Designing a minibinder against MgrA

A histidine on a loop, flanked by a glutamate and a tyrosine, marks one edge of this site on MgrA, an HTH-type transcriptional regulator from Cytophagales. The rest of the site spans short strands, neighboring loops and a lysine-bearing helix. All structures and outcomes here come from a structure prediction model rather than measurement, so real binding may differ.

Target sequence (possibly one domain of the protein): MSTLKILVNIRKIVRSLNLESKSIQKDFGLSMTQLLSLNHLLQCEHYQSTHRHLMELLSLNSSTVTGIINRLEKKSLVARLPKSGDKRITYVVLTAKGMKLLEDAPNVLHDRLAKKLGSLSEKEQREVNSSLEIIVSAMEIKEIEASPLLIAGEPLED

Starting binder, 63 residues: MTKEEKERLAELGIKIYLKLYREWGDDPERREAYFAVDKEQIELSDEEFEEFKKRFREELKKR

This is the structural model for those sequences.
Amino acid sequence: MSTLKILVNIRKIVRSLNLESKSIQKDFGLSMTQLLSLNHLLQCEHYQSTHRHLMELLSLNSSTVTGIINRLEKKSLVARLPKSGDKRITYVVLTAKGMKLLEDAPNVLHDRLAKKLGSLSEKEQREVNSSLEIIVSAMEIKEIEASPLLIAGEPLED
Amino acid sequence: MTKEEKERLAELGIKIYLKLYREWGDDPERREAYFAVDKEQIELSDEEFEEFKKRFREELKKR
């Protein structure tokens, strides 16, 4: 009974991420990765980030991040602006349309979950993480590199 | 685009650039680039765009 219940819980998590990704694509024309990039910019102190920061955040290579930024810019959701005094450095900045889209988009599961996990006691967080580590070990996937974001699937290709 | 949507976008555009301005100070090239993006996105007339820029200056004085 407990083994089956654990497997069902894992399936619920995976299905939830897939359903959210499909809904976002349908309603906003964005991949989950694109939406999470916009949410990252909103969380930044000055609504800006760099190409390198996005690579680190998303655990994606340079060409993939460039494609994400290009797609967002084509939709007018971000803008590339030079750093004052050094035009070789370009910031990715949220636009008014980008911020408006984030106001209209549903709260992503990642943000809701992160807030609730952060409200747990340190002991509770350790218990949850220990349980997940057992599952990751049992699936033999410890070596898989992953960002701290709940992102399902690969970035959309243009 | 409704008048309310235009007003909200203008409000957001000013909010965003105020944060950039405080980090880096005034940079006419960067300011013009960002305001041009806002003008196009919000479909501001030349008259509306002058009012948008005036609002930015007023908001800057409050801080």
């Amino acid at each position: 009974m407990s083994t089956l219940k654990i497997l069902v819980n894992i399936r619920k998590i995976v299905r939830s991420l897939n359903l959210e990704s499909k809904s976002i694509q349908k309603d906003f024309g964005l991949s989950m990765t694109q939406l999470l990039s916009l949410n990252h910019l909103l969380q930044c102190e000055h609504y800006q980030s760099t190409h390198r920061h996005l690579m680190e955040l998303l655990s994606l290579n340079s060409s993939t991040v460039t494609g994400i930024i290009n797609r967002l810019e084509k939709k007018s959701l971000v803008a590339r602006l030079p750093k004052s005094g050094d035009k070789r450095i370009t910031y990715v900045v949220l636009t008014a349309k980008g911020m408006k889209l984030l106001e209209d988009a549903p709260n992503v599961l990642h943000d809701r979950l992160a807030k609730k996990l952060g409200s747990l006691s340190e002991k509770e967080q350790r218990e949850v993480n220990s349980s997940l580590e057992i599952i990751v070990s049992a699936m033999e996937i410890k070596e898989i590199e992953a960002s701290p974001l709940l992102i399902a699937g690969e970035p959309l290709e243009d | 685009m409704t008048k309310e949507e235009k007003e909200r976008l203008a409000e957001l555009g000013i909010k965003i650039y105020l944060k950039l301005y405080r980090e880096w100070g005034d940079d006419p090239e960067r300011r013009e680039a960002y305001f041009a993006v806002d003008k196009e996105q919000i479909e501001l007339s030349d008259e509306e765009f002058e009012e948008f820029k005036k609002r930015f200056r007023e908001e800057l004085k409050k801080r």

The binder's first helix runs from the target's helix at A96 to E103 across to its H46 loop. The second lies over target L81 and reaches T95 and K97. A script chooses the swaps, always in the binder, and each design is compared with the current lead, initially the starting binder.

1. E23A is expected to hurt badly. Binder E23, in the first helix, rests against target H46 and hydrogen bonds to it. Alanine cannot make that side-chain bond, and the model no longer places the binder reliably. The bond may be an important anchor in the starting design.

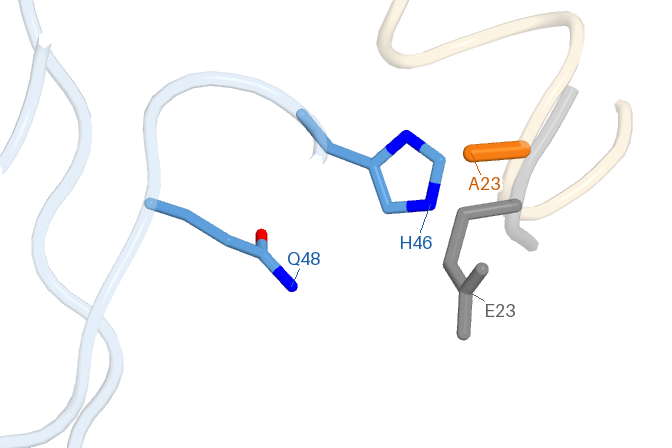
E23A beside target H46 and Q48, with the old side chain gray, the new one orange and target residues blue. In every panel, a dashed line is a polar contact in that particular model; some don't hold up in repeat predictions, and the text doesn't count them.

2. L12K, E23D and W24Y together are strongly disfavored by the calculation. In the first helix, L12 lies against target A96, M99, K100 and E103, E23 bonds to H46, and W24 covers Q48 and Y91. The swaps put a charge beside K100, shorten the acid and shrink the ring. Any of these could account for the uncertain docking.

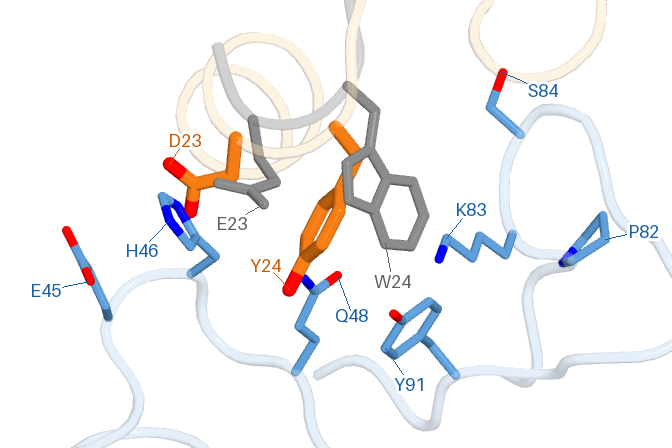
W24Y and E23D overlaid on the earlier pose, near target H46, Q48 and Y91.

3. R30F is computed to be very unfavorable. R30, in the second helix, lies against target L81. A phenyl ring might seem a good partner for leucine, but the complex becomes too uncertain to read, and the old contact does not explain why.

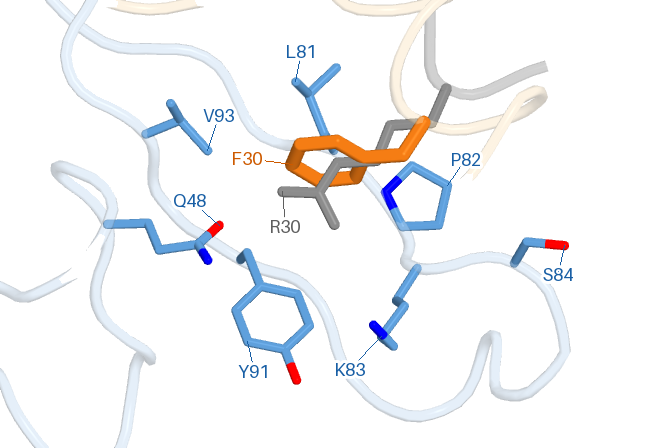
R30F among target Q48, L81, P82, K83, Y91 and V93.

4. R22E is strongly favored by the calculation and becomes the current lead. R22, in the first helix, has no lasting target contact, and the glutamate only grazes H46. Larger changes occur elsewhere: binder E23 gains a hydrogen bond to target Q48, R30 leaves L81 and bonds to the P82 backbone, and Y34 meets V93. Binder Q41 loses its packing with S76 and its bond to T95. The charge reversal may act indirectly, by changing how the helices settle.

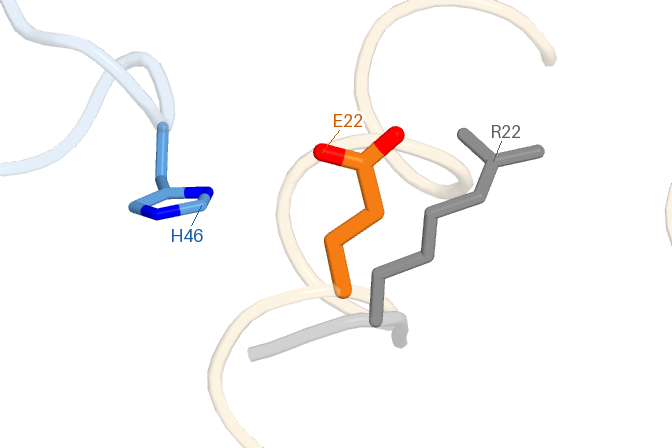
R22E beside target H46.

5. The combination of R8A, L9V and E29A is expected to hurt considerably. Binder R8 and E29 form salt bridges with target E103 and K87, while L9 lies against A96, K97 and K100. The alanines cannot pair with charges, and valine has less reach than leucine. No dependable complex emerges, and the blame cannot be divided.

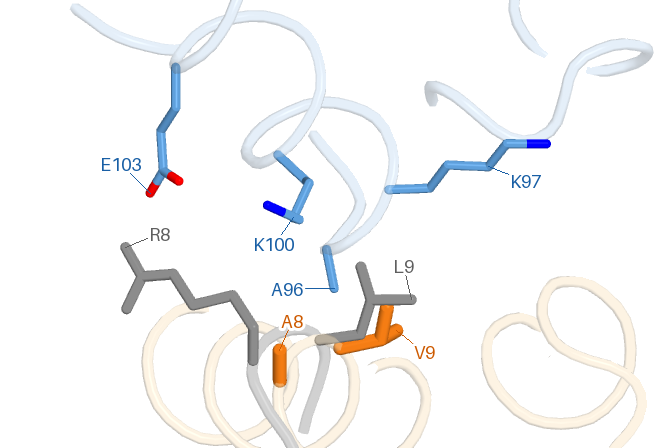
L9V and R8A opposite target A96, K97, K100 and E103.

6. K19M, W24L and R30M are computed to be highly unfavorable as a set. Binder K19 lies along target H46 and Y47, with a backbone hydrogen bond to H46; W24 touches Y91; and R30 bonds to Q48 and the P82 backbone. The nonpolar replacements give up the arginine's bonds and the broad indole ring, which may be why the binder's position is left unresolved.

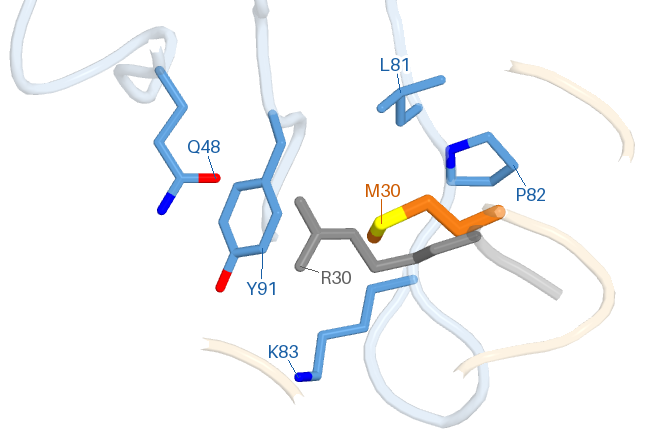
R30M near target Q48, L81, P82, K83 and Y91.

7. W24N, P28K and R30F together are expected to help, and all three enter the current lead. Residue 24 trades its contact with target Y91 for hydrogen bonds to Q48 and K83. F30 gives up the arginine's bonds and settles against L81, K83 and V93, where aliphatic carbons suit a ring. Residue 28, in the second helix, makes no steady contact in either form. Binder E23 loses its bond to Q48, and Y34 its bond to the L94 backbone. Since R30F alone fares poorly in design 3, context matters: perhaps the smaller N24 leaves room for the ring, though E22 and K28 also differ.

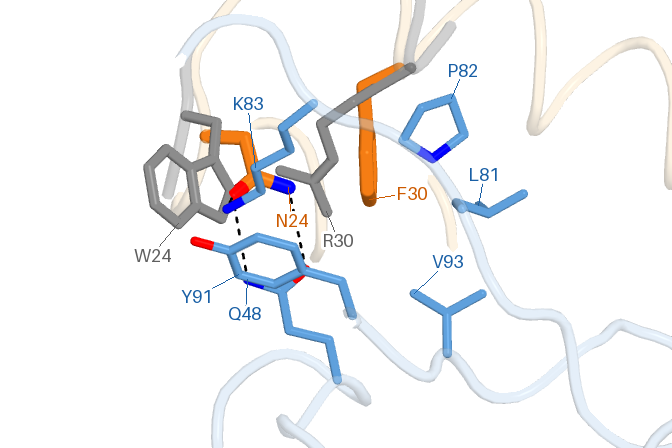
R30F and W24N with target Q48, L81, K83, Y91 and V93.

8. K54R is computed to be about neutral, so the current lead stays. The position is in the third helix, and neither side chain engages the target. Keeping the same charge away from the interface would be expected to matter little.

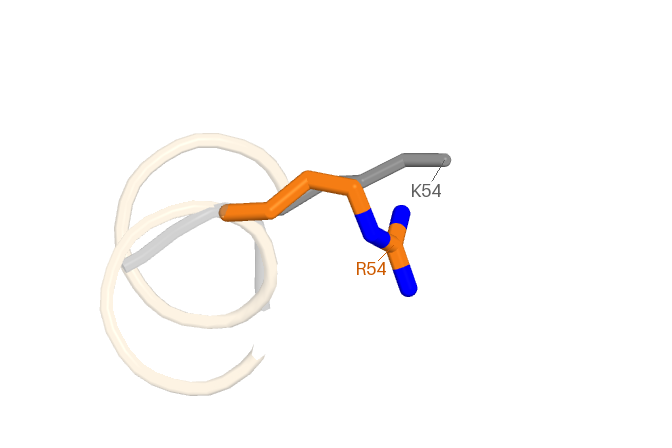
K54R, with no target residue close enough to draw.

9. The calculation heavily disfavors I16W, D27Y and A33Y. Binder I16 fits against target Y47, T95 and M99, D27 in the connecting loop hydrogen bonds to S84, and A33 touches P82. Large rings at these close contacts could crowd the interface, but the model offers no trustworthy arrangement in which to check.

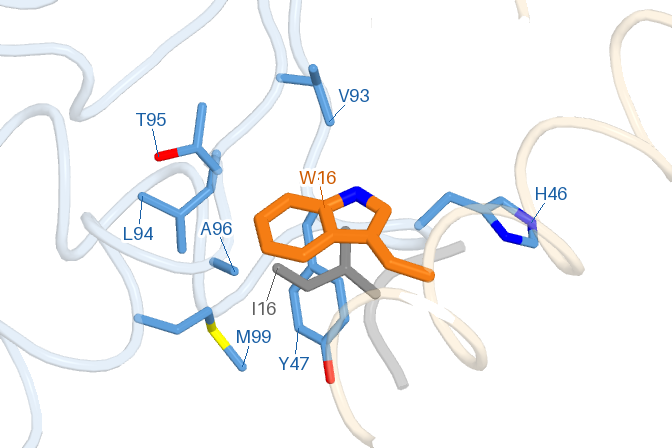
I16W among target Y47, V93, L94, T95, A96 and M99.

10. L12K, L20M and F30A are expected to hurt a great deal. L12 faces the target's helix, L20 in the first helix covers Q48 and V93, and F30 covers L81, K83 and V93. The design adds a charge to one nonpolar contact, loosens another and removes the ring. Docking becomes doubtful, plausibly through lost hydrophobic packing.

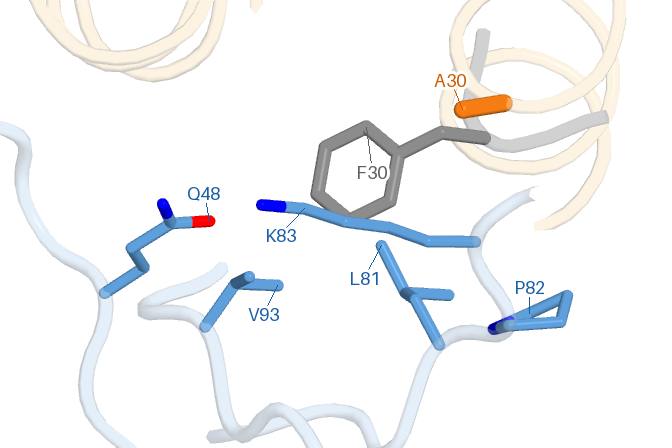
F30A overlaid on the earlier pose, near target L81, K83 and V93.

11. R8A, L20M and E29S prove very unfavorable in the computation. As in design 5, the binder gives up the charges that pair with target E103 and K87, while flexible methionine replaces the leucine over Q48 and V93. The binder again has no clear placement, consistent with a role for the salt bridges, though it does not isolate one.

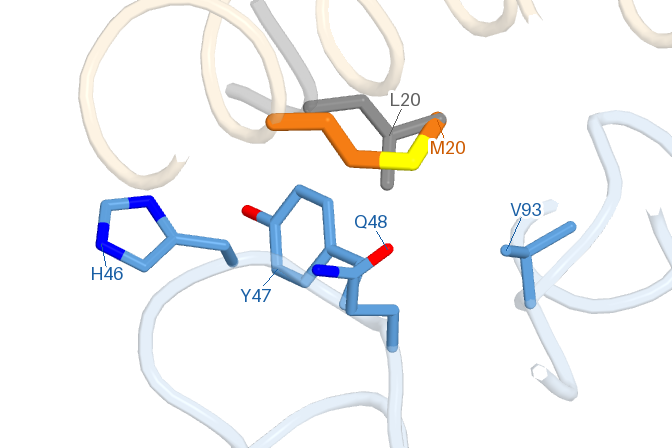
L20M overlaid on the earlier pose, near target H46, Y47, Q48 and V93.

12. With L12K, G13S and L20A, the design is strongly disfavored. Binder G13 just brushes target A96, so even serine may be a tight fit. Alanine at 20 would cover less of V93, and K12 again brings charge near M99 and K100. The predicted complex is too unreliable to separate these effects.

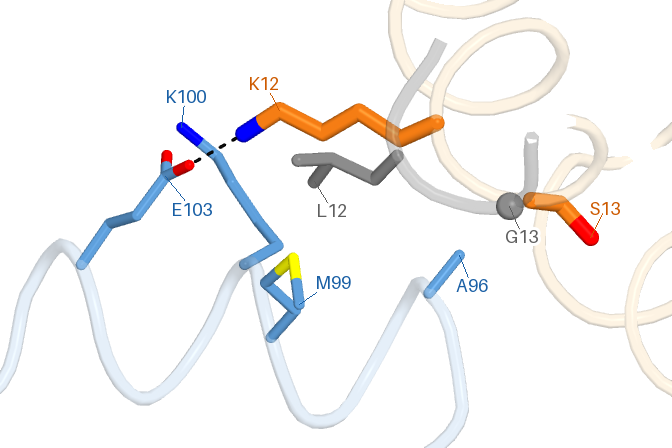
L12K and G13S facing target A96, M99, K100 and E103.

13. L20Y is expected to hurt severely. Leucine sits on target Q48 and V93, whereas tyrosine contacts H46 and K83 instead. Binder N24 switches its hydrogen bond from Q48 to H46, and E23 comes close to the like-charged target E45. Y34 regains its bond to the L94 backbone, evidently without compensating. The ring appears too large for the leucine's place.

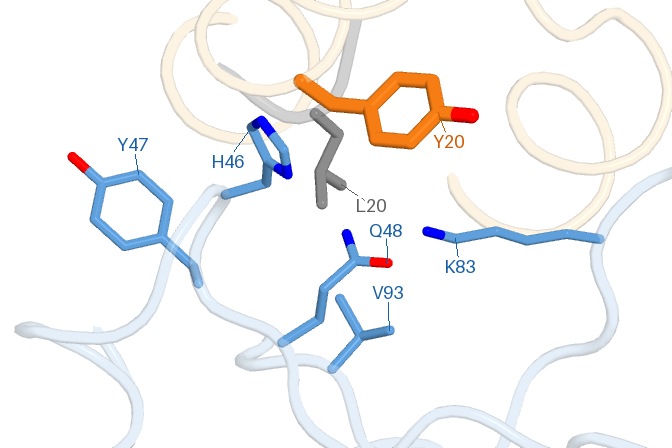
L20Y among target H46, Y47, Q48, K83 and V93.

14. L9I, E22R and Y34I are together computed to be very unfavorable. Isoleucine changes the branching against target A96, K97 and K100, and Y34I removes a second-helix ring from L81 and V93. E22R undoes the gainful swap of design 4, making it a reasonable suspect, but with no settled binding mode the cause stays open.

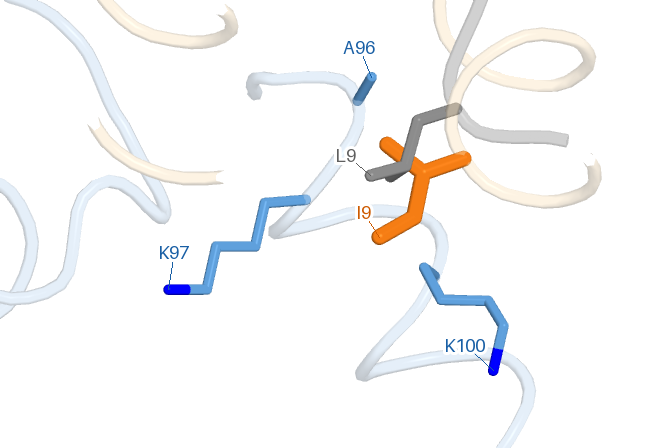
L9I opposite target A96, K97 and K100.

15. L9R, K19E and Y34G are sharply disfavored by the calculation. Arginine brings positive charge toward target K97 and K100, glutamate reverses the charge beside H46 and Y47, and glycine removes the side chain covering L81 and V93. Each could contribute to the model's failure to seat the binder.

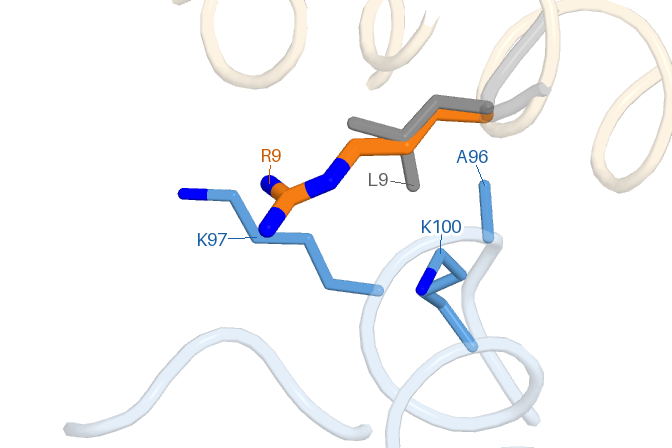
L9R overlaid on the earlier pose, near target A96, K97 and K100.

16. R8Y, I16S and Y34I are expected to do substantial harm. Tyrosine cannot keep the salt bridge to target E103, serine is small and polar for the patch at Y47, T95 and M99, and isoleucine offers L81 and V93 less surface than Y34. The resulting interface cannot be read with confidence.

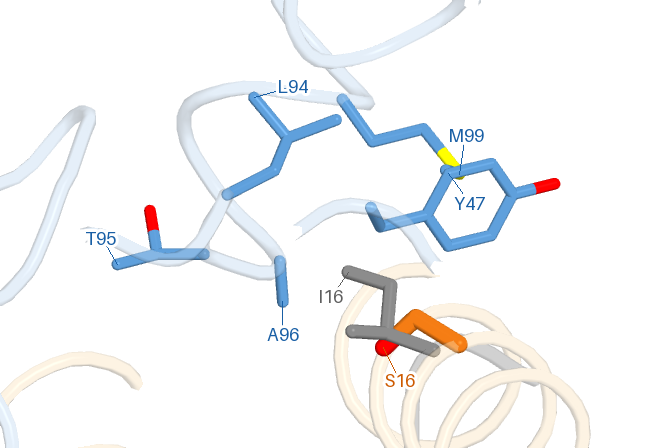
I16S overlaid on the earlier pose, near target Y47, T95 and M99.

17. The computed effect of R8W, L12H and Q41N is highly unfavorable. Binder Q41, in the second helix, now hydrogen bonds to target T95 and the backbones of S76 and K97, and asparagine may be too short to do so. The other swaps remove the charge paired with E103 and put a polar ring by M99. The binder's placement is again uncertain.

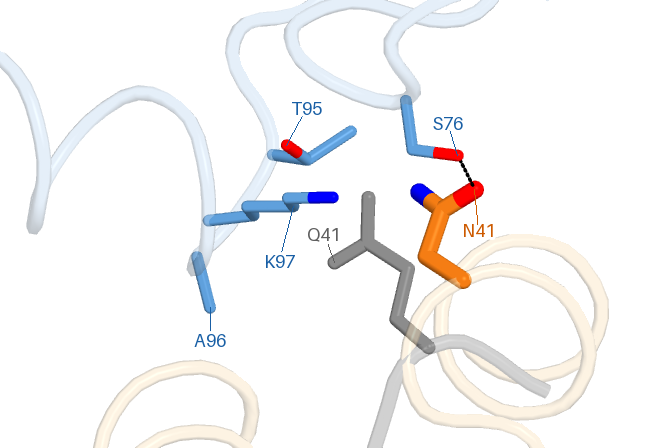
Q41N near target S76, T95, A96 and K97.

18. Y17G, E23A and K54R are favored by the calculation and pass into the current lead. Positions 17, in the first helix, and 54 have no steady target contact before or after, and A23 still touches H46. Binder F30 gains contact with Y91, while D27 loses a hydrogen bond to S84. Unlike in design 1, E23 here has no bond to H46 to lose, which may make alanine acceptable. K54R alone is neutral, pointing toward the other swaps, but the contacts do not clearly explain the gain.

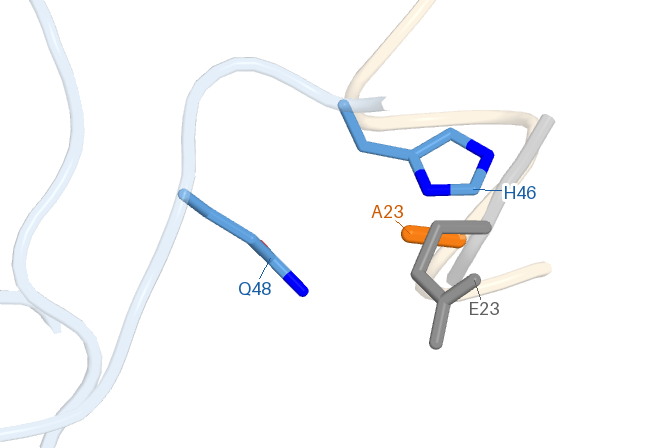
E23A beside target H46 and Q48.

19. G13P is expected to hurt greatly. Proline presses against target A96, which glycine only skims. Binder L9 loses A96 and K97, and R8 loses its packing with K100, despite new hydrogen bonds from D27 to S84 and from D38 and Q41 to the target backbone. Proline probably distorts the first helix or wedges it away from the target.

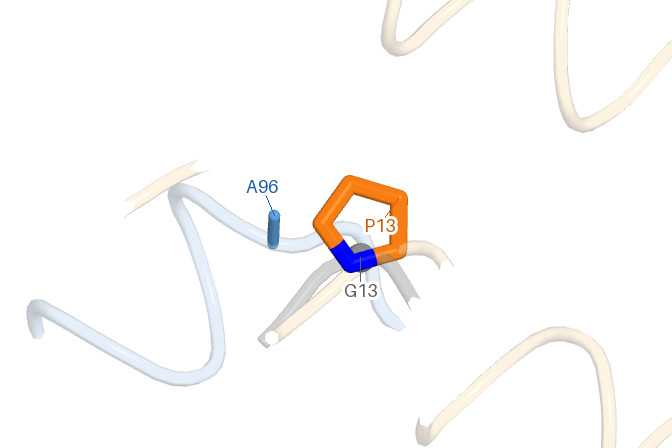
G13P beside target A96.

Design 18 is the best overall, carrying Y17G, R22E, E23A, W24N, P28K, R30F and K54R. It is strongly favored over the start, and its interface is predicted with confidence.

Final sequence: MTKEEKERLAELGIKIGLKLYEANGDDKEFREAYFAVDKEQIELSDEEFEEFKRRFREELKKR

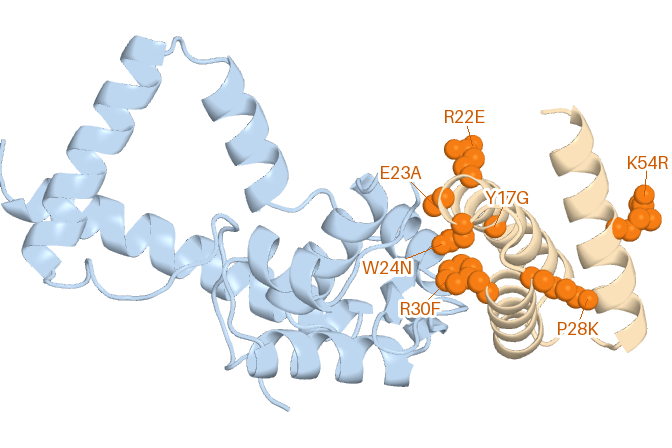
The final complex, with the target pale blue, the binder pale orange and side chains that differ from the start as orange spheres.

The predictions favor a nonpolar stripe along the binder's first helix: L9 and L12 against the target's A96 to E103 helix, I16 against Y47, T95 and M99, and L20 over Q48 and V93. On the second helix, they favor the rings of F30 and Y34 over target L81, Y91 and V93, with F30 accompanied by a small, polar N24 bonded to Q48. The best design keeps polar contacts around the rim, with binder R8 at target E103, D27 and E29 at S84, and Q41 at T95 and K97, while K19 and A23 lie against H46. Glutamate is preferred to arginine at 22.

The clearest things to avoid are tyrosine at 20 and proline at 13. Designs that charge the stripe, shrink its side chains or remove the rim's salt bridges are also disfavored, although that evidence comes from combined swaps. R30F and E23A are each disfavored alone in the starting binder yet present in the best design, so the predictions favor judging those positions together with their neighbors.